# Mutating a nanobody against a mycobacterial carrier domain

The binder covers a surface formed by several helices and the adjoining C-terminal tail of the carrier domain of phthioceranic/hydroxyphthioceranic acid synthase from Mycobacterium bovis.

Target sequence: DEWPARLRQLVAEQVSLILRRTVDPDRPLPEYGLDSLGALELRTRIETETGIRLAPKNVSATVRGLADHLYEQLAPDDAPAAALSSQ

The starting binder, a 122-residue nanobody (VHH): EVQLQASGGGFVQPGGSLRLSCAASGATSNLNVAGWFRQAPGKEREFVSAILLAGFDLHYYADSVKGRFTISRDNSKNTVYLQMNSLRAEDTATYYCAWLRKLRYSGGLAYWGQGTQVTVSS

The predicted pose of the binder on its target:
Amino acid sequence: DEWPARLRQLVAEQVSLILRRTVDPDRPLPEYGLDSLGALELRTRIETETGIRLAPKNVSATVRGLADHLYEQLAPDDAPAAALSSQ
Amino acid sequence: EVQLQASGGGFVQPGGSLRLSCAASGATSNLNVAGWFRQAPGKEREFVSAILLAGFDLHYYADSVKGRFTISRDNSKNTVYLQMNSLRAEDTATYYCAWLRKLRYSGGLAYWGQGTQVTVSS
């Protein structure tokens, strides 16, 4: 399952576009100076790429933490959603 | 409401190929993932493959089909495909597509197609 690594790569790429630098995936983004406008831009970019709407608190984490959050929202498990009654 | 039309099933010999299609109509904006599931007679429905519908190219395969099946999408047609190569008798099943809020059970929202039969036999 390569989803965690792919999501970390996605998040890192979007963060790098906003902050104009690479970041330590385990260092909180506000420590790099991510302000309210940058945070909104990051949330918007991530929603465009994944379909997942983020709360403001999600982007005050690390690259790894945000990617893990996205994985939890999207990841497969053993029990898919219940069948619809439309049949 | 979302309606799904699955097609492309058929009869094929082992080692052959089929391509399934699943076209969605209706309001799909709250759905993030499309996937394929299958059910053989007497067995529980099982996951086959899933793909993220947004811009990022992210997909997942069950171990039993990895390397043989390829999922893809054409968002301009609101359609998802499953290319099935190197088919085996154990791939025989009714294949269902689904469009989901998320793949995990806790997502809740899902729409299912009627299914298309795939039969692999010599």

Residues are numbered sequentially along each chain, not by an antibody scheme. All structures and outcomes come from comparing computed models of the complex, and none is measured. Each candidate is made from, and judged against, the best design so far, called the reference.

## The three binding loops

The first candidate combines F56L and D57E in CDR2 with R104L in CDR3. The starting design has no reliable placement on the target, so its residues have no assignable contacts. With these mutations, the binder is predicted to bind less strongly. Its placement is also uncertain, and no contact explains the loss.

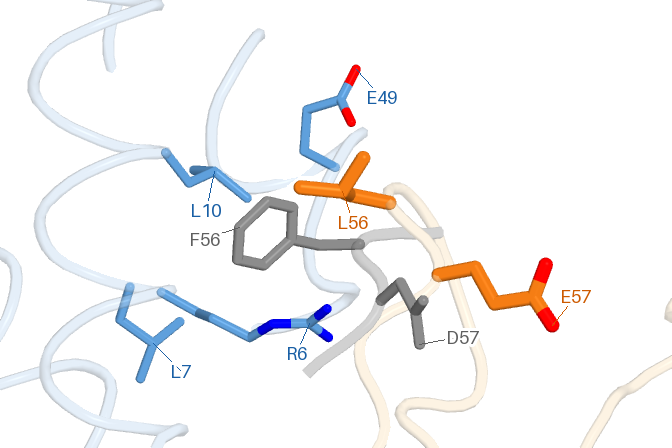
F56L and D57E, with old side chains in gray, new ones in orange, and target R6, L7, L10 and E49 in blue. In every panel, a dashed line is a polar contact in that particular model; some don't hold up in repeat predictions, and the text doesn't count them.

V33A shortens a CDR1 side chain, while L52I moves a branch point in CDR2. Predicted affinity following the pair decreases. Both changes are chemically conservative, but without a settled pose their effects cannot be traced.

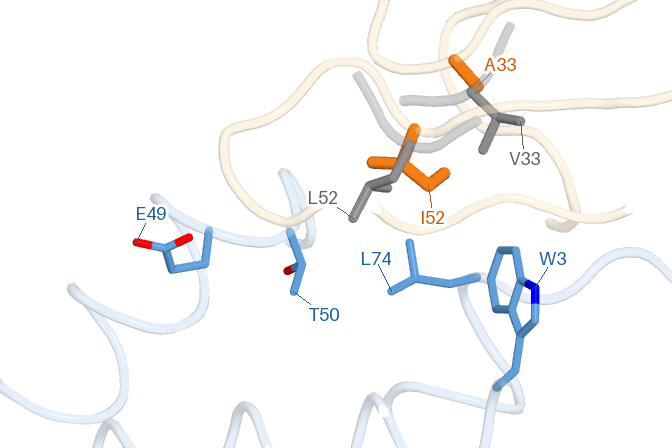
L52I and V33A with target W3, E49, T50 and L74.

N32L and V33E swap polar and nonpolar character in CDR1, and Y105W enlarges a CDR3 ring. This candidate is modelled as a worse binder than the reference. It too lacks a dependable position on the target.

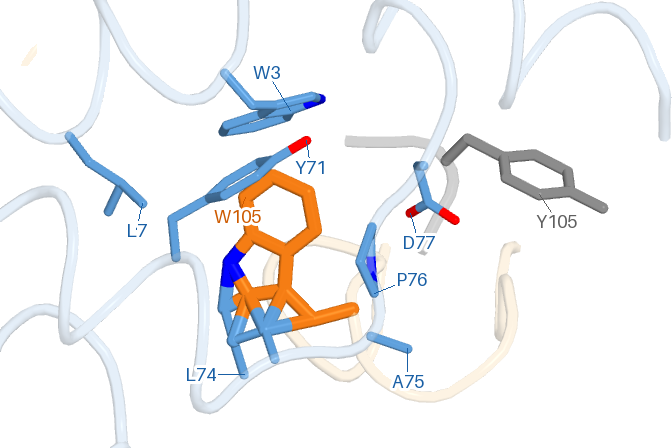
Y105W with target W3, L7, Y71 and L74 to D77, the old binder laid onto the new pose.

In CDR3, K102E reverses a charge and L103Q replaces a hydrocarbon side chain with an amide. The binder is expected to hold the target less strongly. Added negative charge may suit this acidic target poorly, although no reliable contacts support that inference.

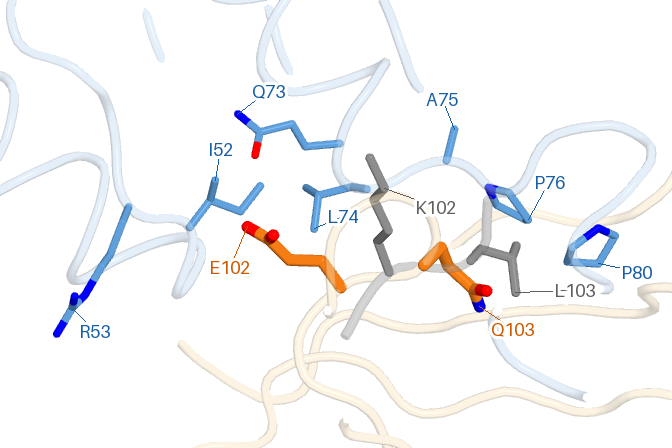
L103Q and K102E with target I52, R53, Q73 to P76 and P80.

N32G, F56Y and R104T alter one position in each loop. Computed affinity falls relative to the reference. The binding geometry stays unresolved, leaving the cause open.

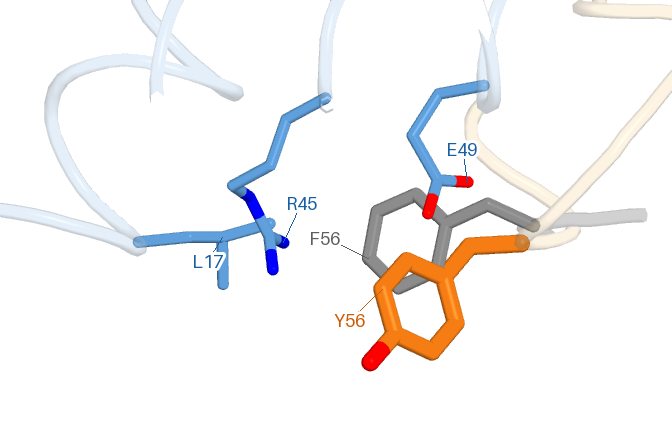
F56Y with target L17, R45 and E49, the old binder laid onto the new pose.

F56V, K102G and L103V each make a side chain smaller. The result is a worse predicted binder, again with no trustworthy placement. The starting design remains the reference.

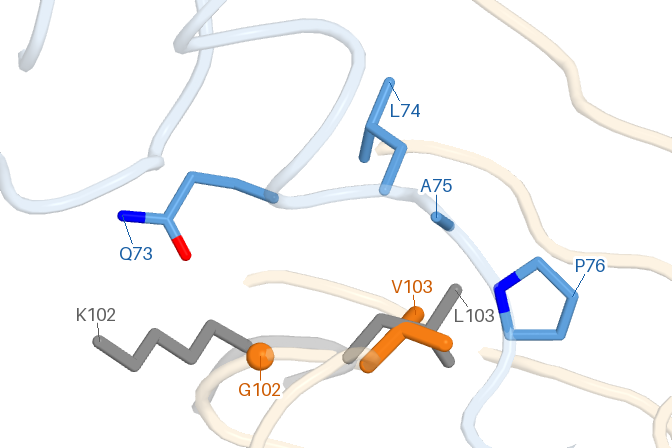
L103V and K102G with target Q73 to P76, the old binder laid onto the new pose.

N30G removes a CDR1 side chain, while in CDR2 G55N adds an amide and L58M introduces an unbranched hydrophobic chain. The binder is predicted to bind far more strongly, and this candidate becomes the reference.

A defined pose now appears. Binder N55 lies against target E49, and their backbones share a hydrogen bond. Binder M58 rests in a hydrophobic patch of target W3, L7, Y71, L74 and A75, while binder G30 makes no lasting contact. Flexible methionine plausibly adapts well to this patch, but the three mutations arrive together and none can be credited alone.

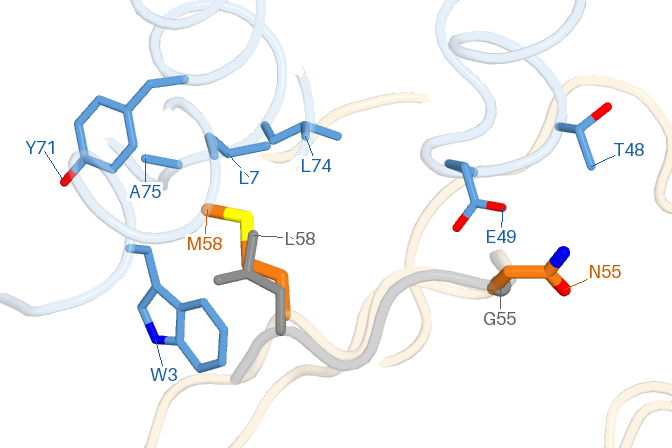
L58M and G55N with target W3, L7, T48, E49, Y71, L74 and A75.

## Binder position 103 and the neighbouring loops

Binder L103 lies against target L74, A75 and P76, where the last helix gives way to the tail. Following L103T, predicted affinity decreases sharply. The pose shifts, and the threonine only grazes target I52 and Q73. Binder framework residue Y60 gains a hydrogen bond to the backbone of target L74 but loses contact with target W3. In this setting, leucine's nonpolar bulk appears to help hold the pose.

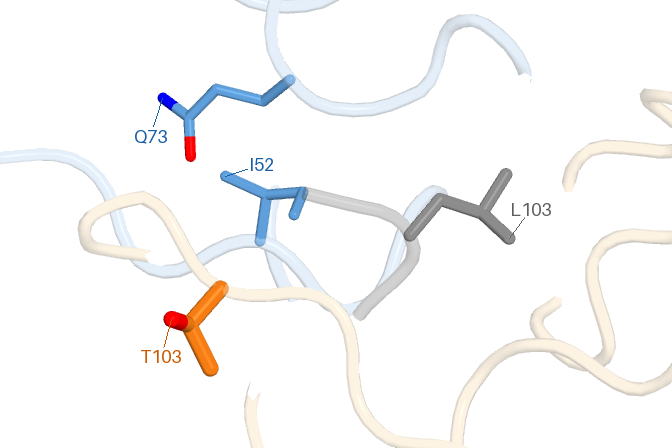
L103T with target I52 and Q73, the old binder laid onto the new pose.

The next candidate carries A54D, L103F and Y105N. In the reference, binder A54 touches target T50, binder L103 covers target L74 to P76, and binder Y105 meets target A83. The candidate is modelled as a far worse binder and loses its defined pose. An aspartate close to target E49 could be unfavorable, but the changes in CDR3 shape could equally be responsible.

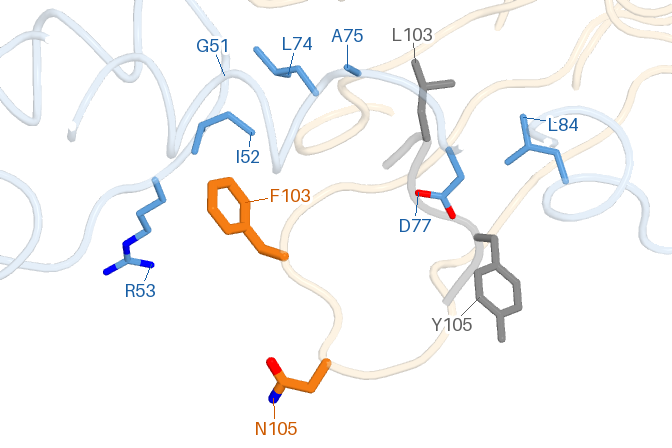
L103F and Y105N with target G51 to R53, L74, A75, D77 and L84, the variant laid onto the earlier design's pose.

D57N neutralizes a binder residue that only brushes target W3, and L103P replaces the leucine lying on target L74 to P76. The binder is expected to bind much less strongly. No reliable placement remains. Proline may distort CDR3 as well as remove the leucine's contacts, though its effect is not separated from that of D57N.

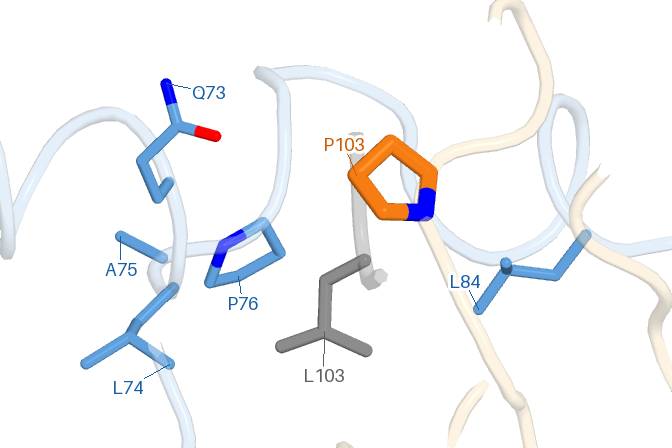
L103P with target Q73 to P76 and L84, the variant laid onto the earlier design's pose.

V33W enlarges a CDR1 residue with no persistent target contact, and L103T again removes the leucine from target L74 to P76. Predicted affinity increases, and both mutations pass into the reference.

In a shifted pose, binder W33 donates a hydrogen bond to the backbone of target L74, while binder T103 only skims target Q73 and D77. Binder N55 gains a hydrogen bond to the backbone of target T48, binder K102 forms a salt bridge with target D77, and binder L52 leaves target T50. Because L103T alone is strongly unfavorable, the reversal is attributable to V33W, whose indole may offer another hold on the end of the helix. Whether threonine is preferable to leucine once tryptophan is present is untested.

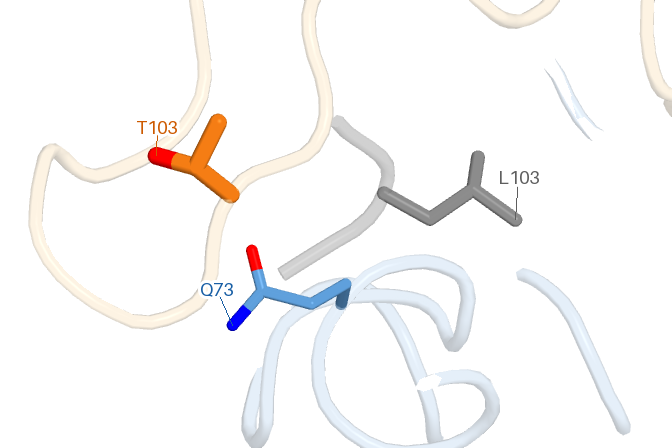
L103T with target Q73, the old binder laid onto the new pose.

## The CDR2 tip and the flank of CDR3

Binder F56 sits among target W3, R6, L7 and L10, with its backbone hydrogen-bonded to that of target E49. The F56M candidate is a far worse predicted binder than the reference. Methionine keeps the backbone bond and most of these neighbours but loses target L10. Binder Y60 also leaves target P76, binder L52 regains target T50, and binder N55 now bonds to target T48 through its backbone instead of its side chain. A broad, rigid ring probably fills this site better than a thin, flexible chain.

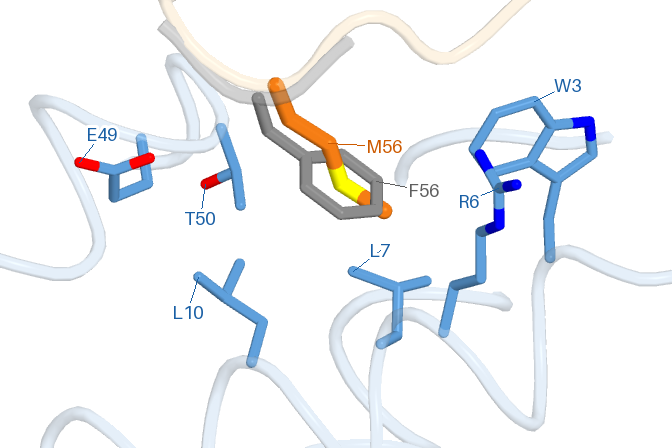
F56M with target W3, R6, L7, L10, E49 and T50.

G107S adds a small polar side chain at a CDR3 position that makes no sustained contact. The binder is predicted to bind about as strongly, and the reference is unchanged. Serine likewise forms no steady contact, which probably accounts for its neutrality.

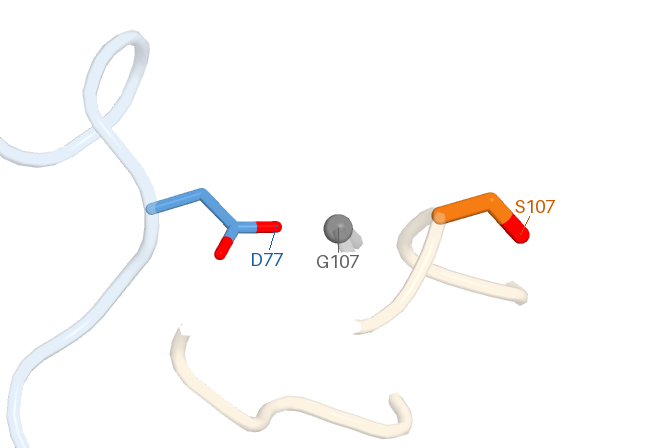
G107S with target D77.

A54I enlarges the binder side chain that rests on target T50. Computed affinity drops steeply. Isoleucine reaches both target T50 and L74, but the pose moves. Binder N32 now meets target L74, and binder W33 and L52 meet target W3. Meanwhile binder L52 leaves target L74, and the hydrogen bonds from binder N55 to target T48 and from binder F56 to target E49 disappear. The extra bulk seems to pry CDR2 away from the target backbone, at a cost the new packing does not repay.

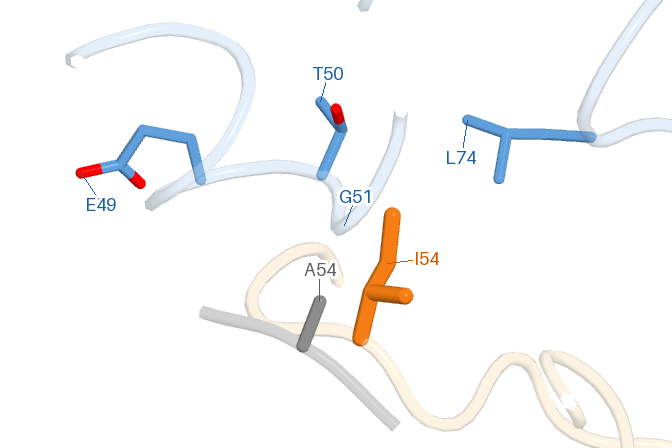
A54I with target E49, T50, G51 and L74.

F56Y adds a hydroxyl to the ring seated among target W3, R6, L7 and L10, and D57M replaces the aspartate at the edge of target W3. This candidate is modelled as a much worse binder. It has no dependable pose. Burying a hydroxyl beside the target's leucines may be costly, but a contribution from D57M cannot be excluded.

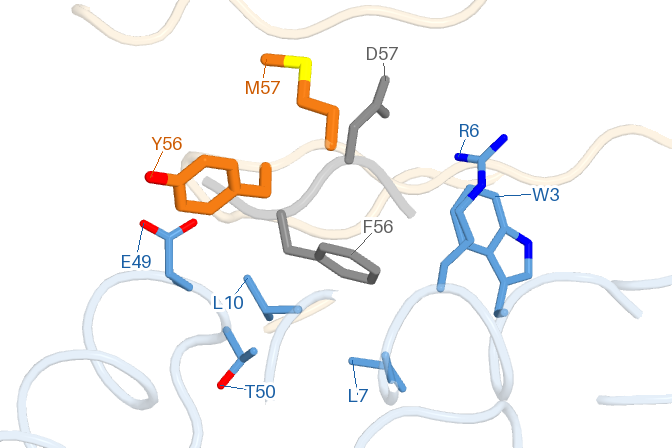
F56Y and D57M with target W3, R6, L7, L10, E49 and T50, the variant laid onto the earlier design's pose.

## CDR3 and the target's tail

Binder R104 makes only glancing contact with target E72 and D77. With R104I, the binder is predicted to bind more strongly, and the mutation joins the reference.

The pose adjusts so that the isoleucine lies against target P76 and its backbone hydrogen-bonds to target D78. Binder K102 gives up packing against target A75 but gains hydrogen bonds to the backbones of target E72 and Q73, and binder T103 settles against target D78. Although the tail is acidic, this position appears better served by nonpolar contact with the proline than by a loosely engaged positive charge. Removing the arginine is not enough in every setting, since the earlier combinations containing R104L or R104T fare worse.

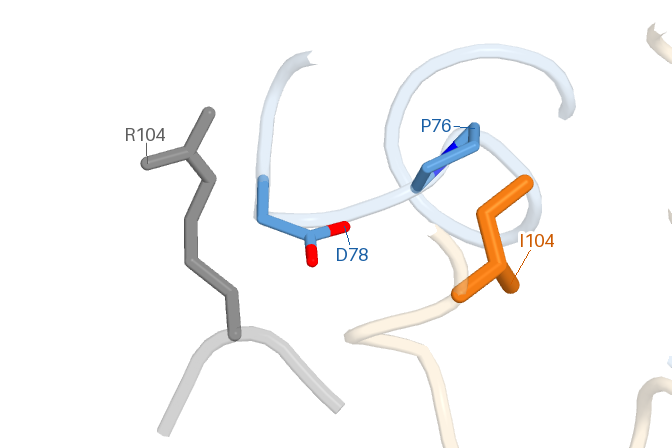
R104I with target P76 and D78, the old binder laid onto the new pose.

Binder K102 hydrogen-bonds to the backbones of target E72, Q73 and A75, and holds target D77 through packing, a backbone hydrogen bond and a salt bridge. Following K102R, predicted affinity is roughly maintained, and the reference keeps lysine. Arginine preserves the hydrogen bonds but not the salt bridge, while binder T103 gains hydrogen bonds to target D77. Either cation seems able to cap the carbonyls exposed at the end of the helix.

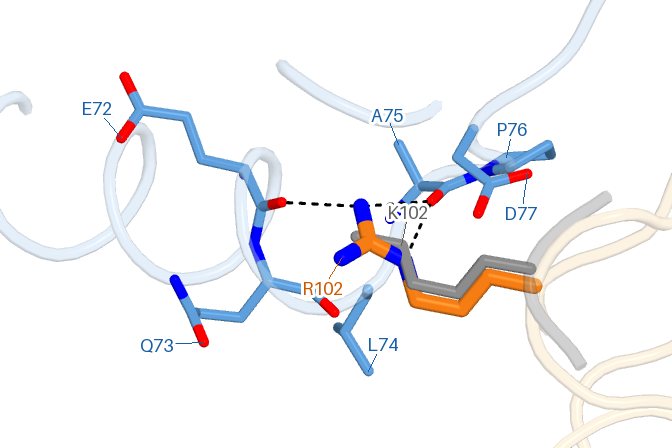
K102R with target E72 to D77.

K102R is next paired with T103N, replacing both that capping lysine and the threonine that touches target D78. The candidate is modelled as about as good a binder as the reference and is not carried forward. Arginine again keeps the hydrogen bonds without the salt bridge. Binder N103 still touches target D78 and adds a hydrogen bond from its backbone to target D77, suggesting that either small polar residue fits here in this pose.

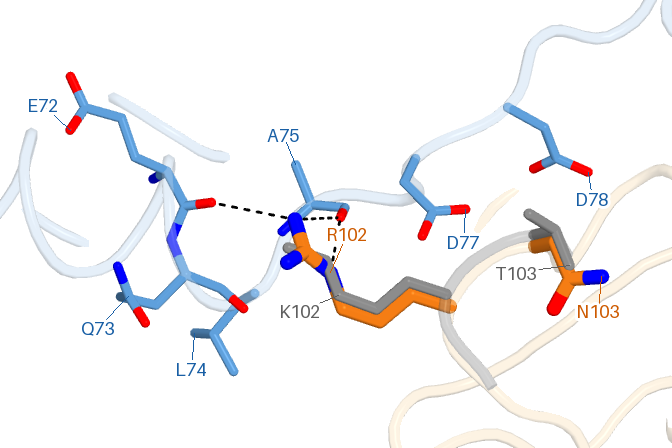
K102R and T103N with target E72 to A75, D77 and D78.

## Contacts across the helices and tail

L52M, F56V and Y105L span both regions. In the reference, binder L52 touches target L74, binder F56 occupies the site around target L7 and L10, and binder Y105 lies along target P76, D78, A79 and P80. The mutated binder is expected to bind far less strongly.

The pose shifts, with binder M52 still on target L74. Binder V56 retains only target W3 and L7, losing the backbone bond to target E49, and binder L105 retains only target D78. Binder Y60 gains target P80, but binder N55, K102 and S106 lose polar links to target T48, D77 and D78, respectively. Removal of the aromatic rings is a likely cause, although the individual effects are not isolated.

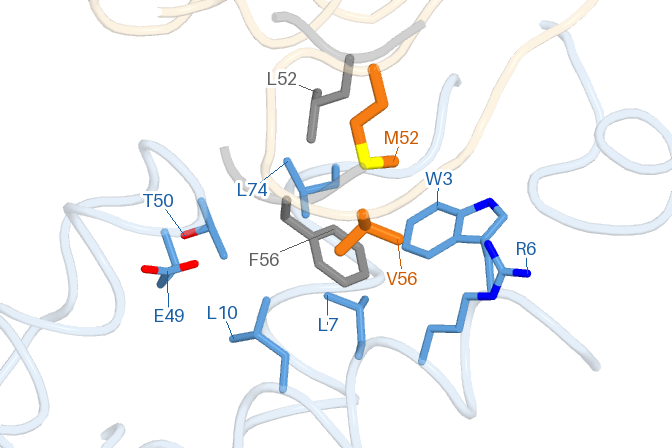
F56V and L52M with target W3, R6, L7, L10, E49, T50 and L74.

## The whole interface

The best design carries N30G, V33W, G55N, L58M, L103T and R104I. It has a confidently modelled interface and is predicted to bind far more strongly than the start.

Final sequence: EVQLQASGGGFVQPGGSLRLSCAASGATSGLNWAGWFRQAPGKEREFVSAILLANFDMHYYADSVKGRFTISRDNSKNTVYLQMNSLRAEDTATYYCAWLRKTIYSGGLAYWGQGTQVTVSS

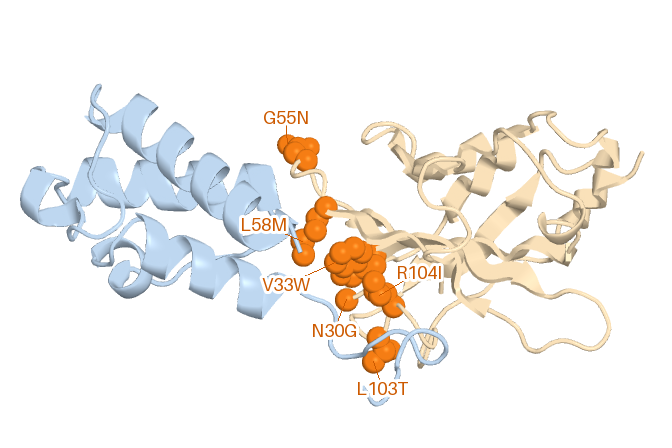
The final complex, with the target in pale blue, the binder in pale orange, and side chains that differ from the start as orange spheres.

On the helices, the predictions favor hydrophobic CDR2 side chains of the proper shape. Phenylalanine at binder position 56 reaches target W3, R6, L7 and L10, and methionine at 58 covers target W3, Y71, L74 and A75, supported by binder L52, H59 and Y60. A small residue at binder position 54 and asparagine at 55 go with close hydrogen bonding to the backbone of target T48 and E49.

Along the tail, the predictions favor lysine or arginine at binder position 102 to cap the last helix, and tryptophan at 33, isoleucine at 104 and tyrosine at 105 around target P76. Binder residues 104 to 106 hydrogen-bond through their backbones to target D78, as does the side chain of binder S106. Binder position 103 accepts threonine or asparagine in this setting, and 107 accepts glycine or serine.

The predictions argue most directly against bulk at binder position 54, giving up the phenylalanine at 56, and replacing leucine at 103 without tryptophan at 33. Replacing binder Y105 also looks unfavorable, although that evidence comes only from combined mutations.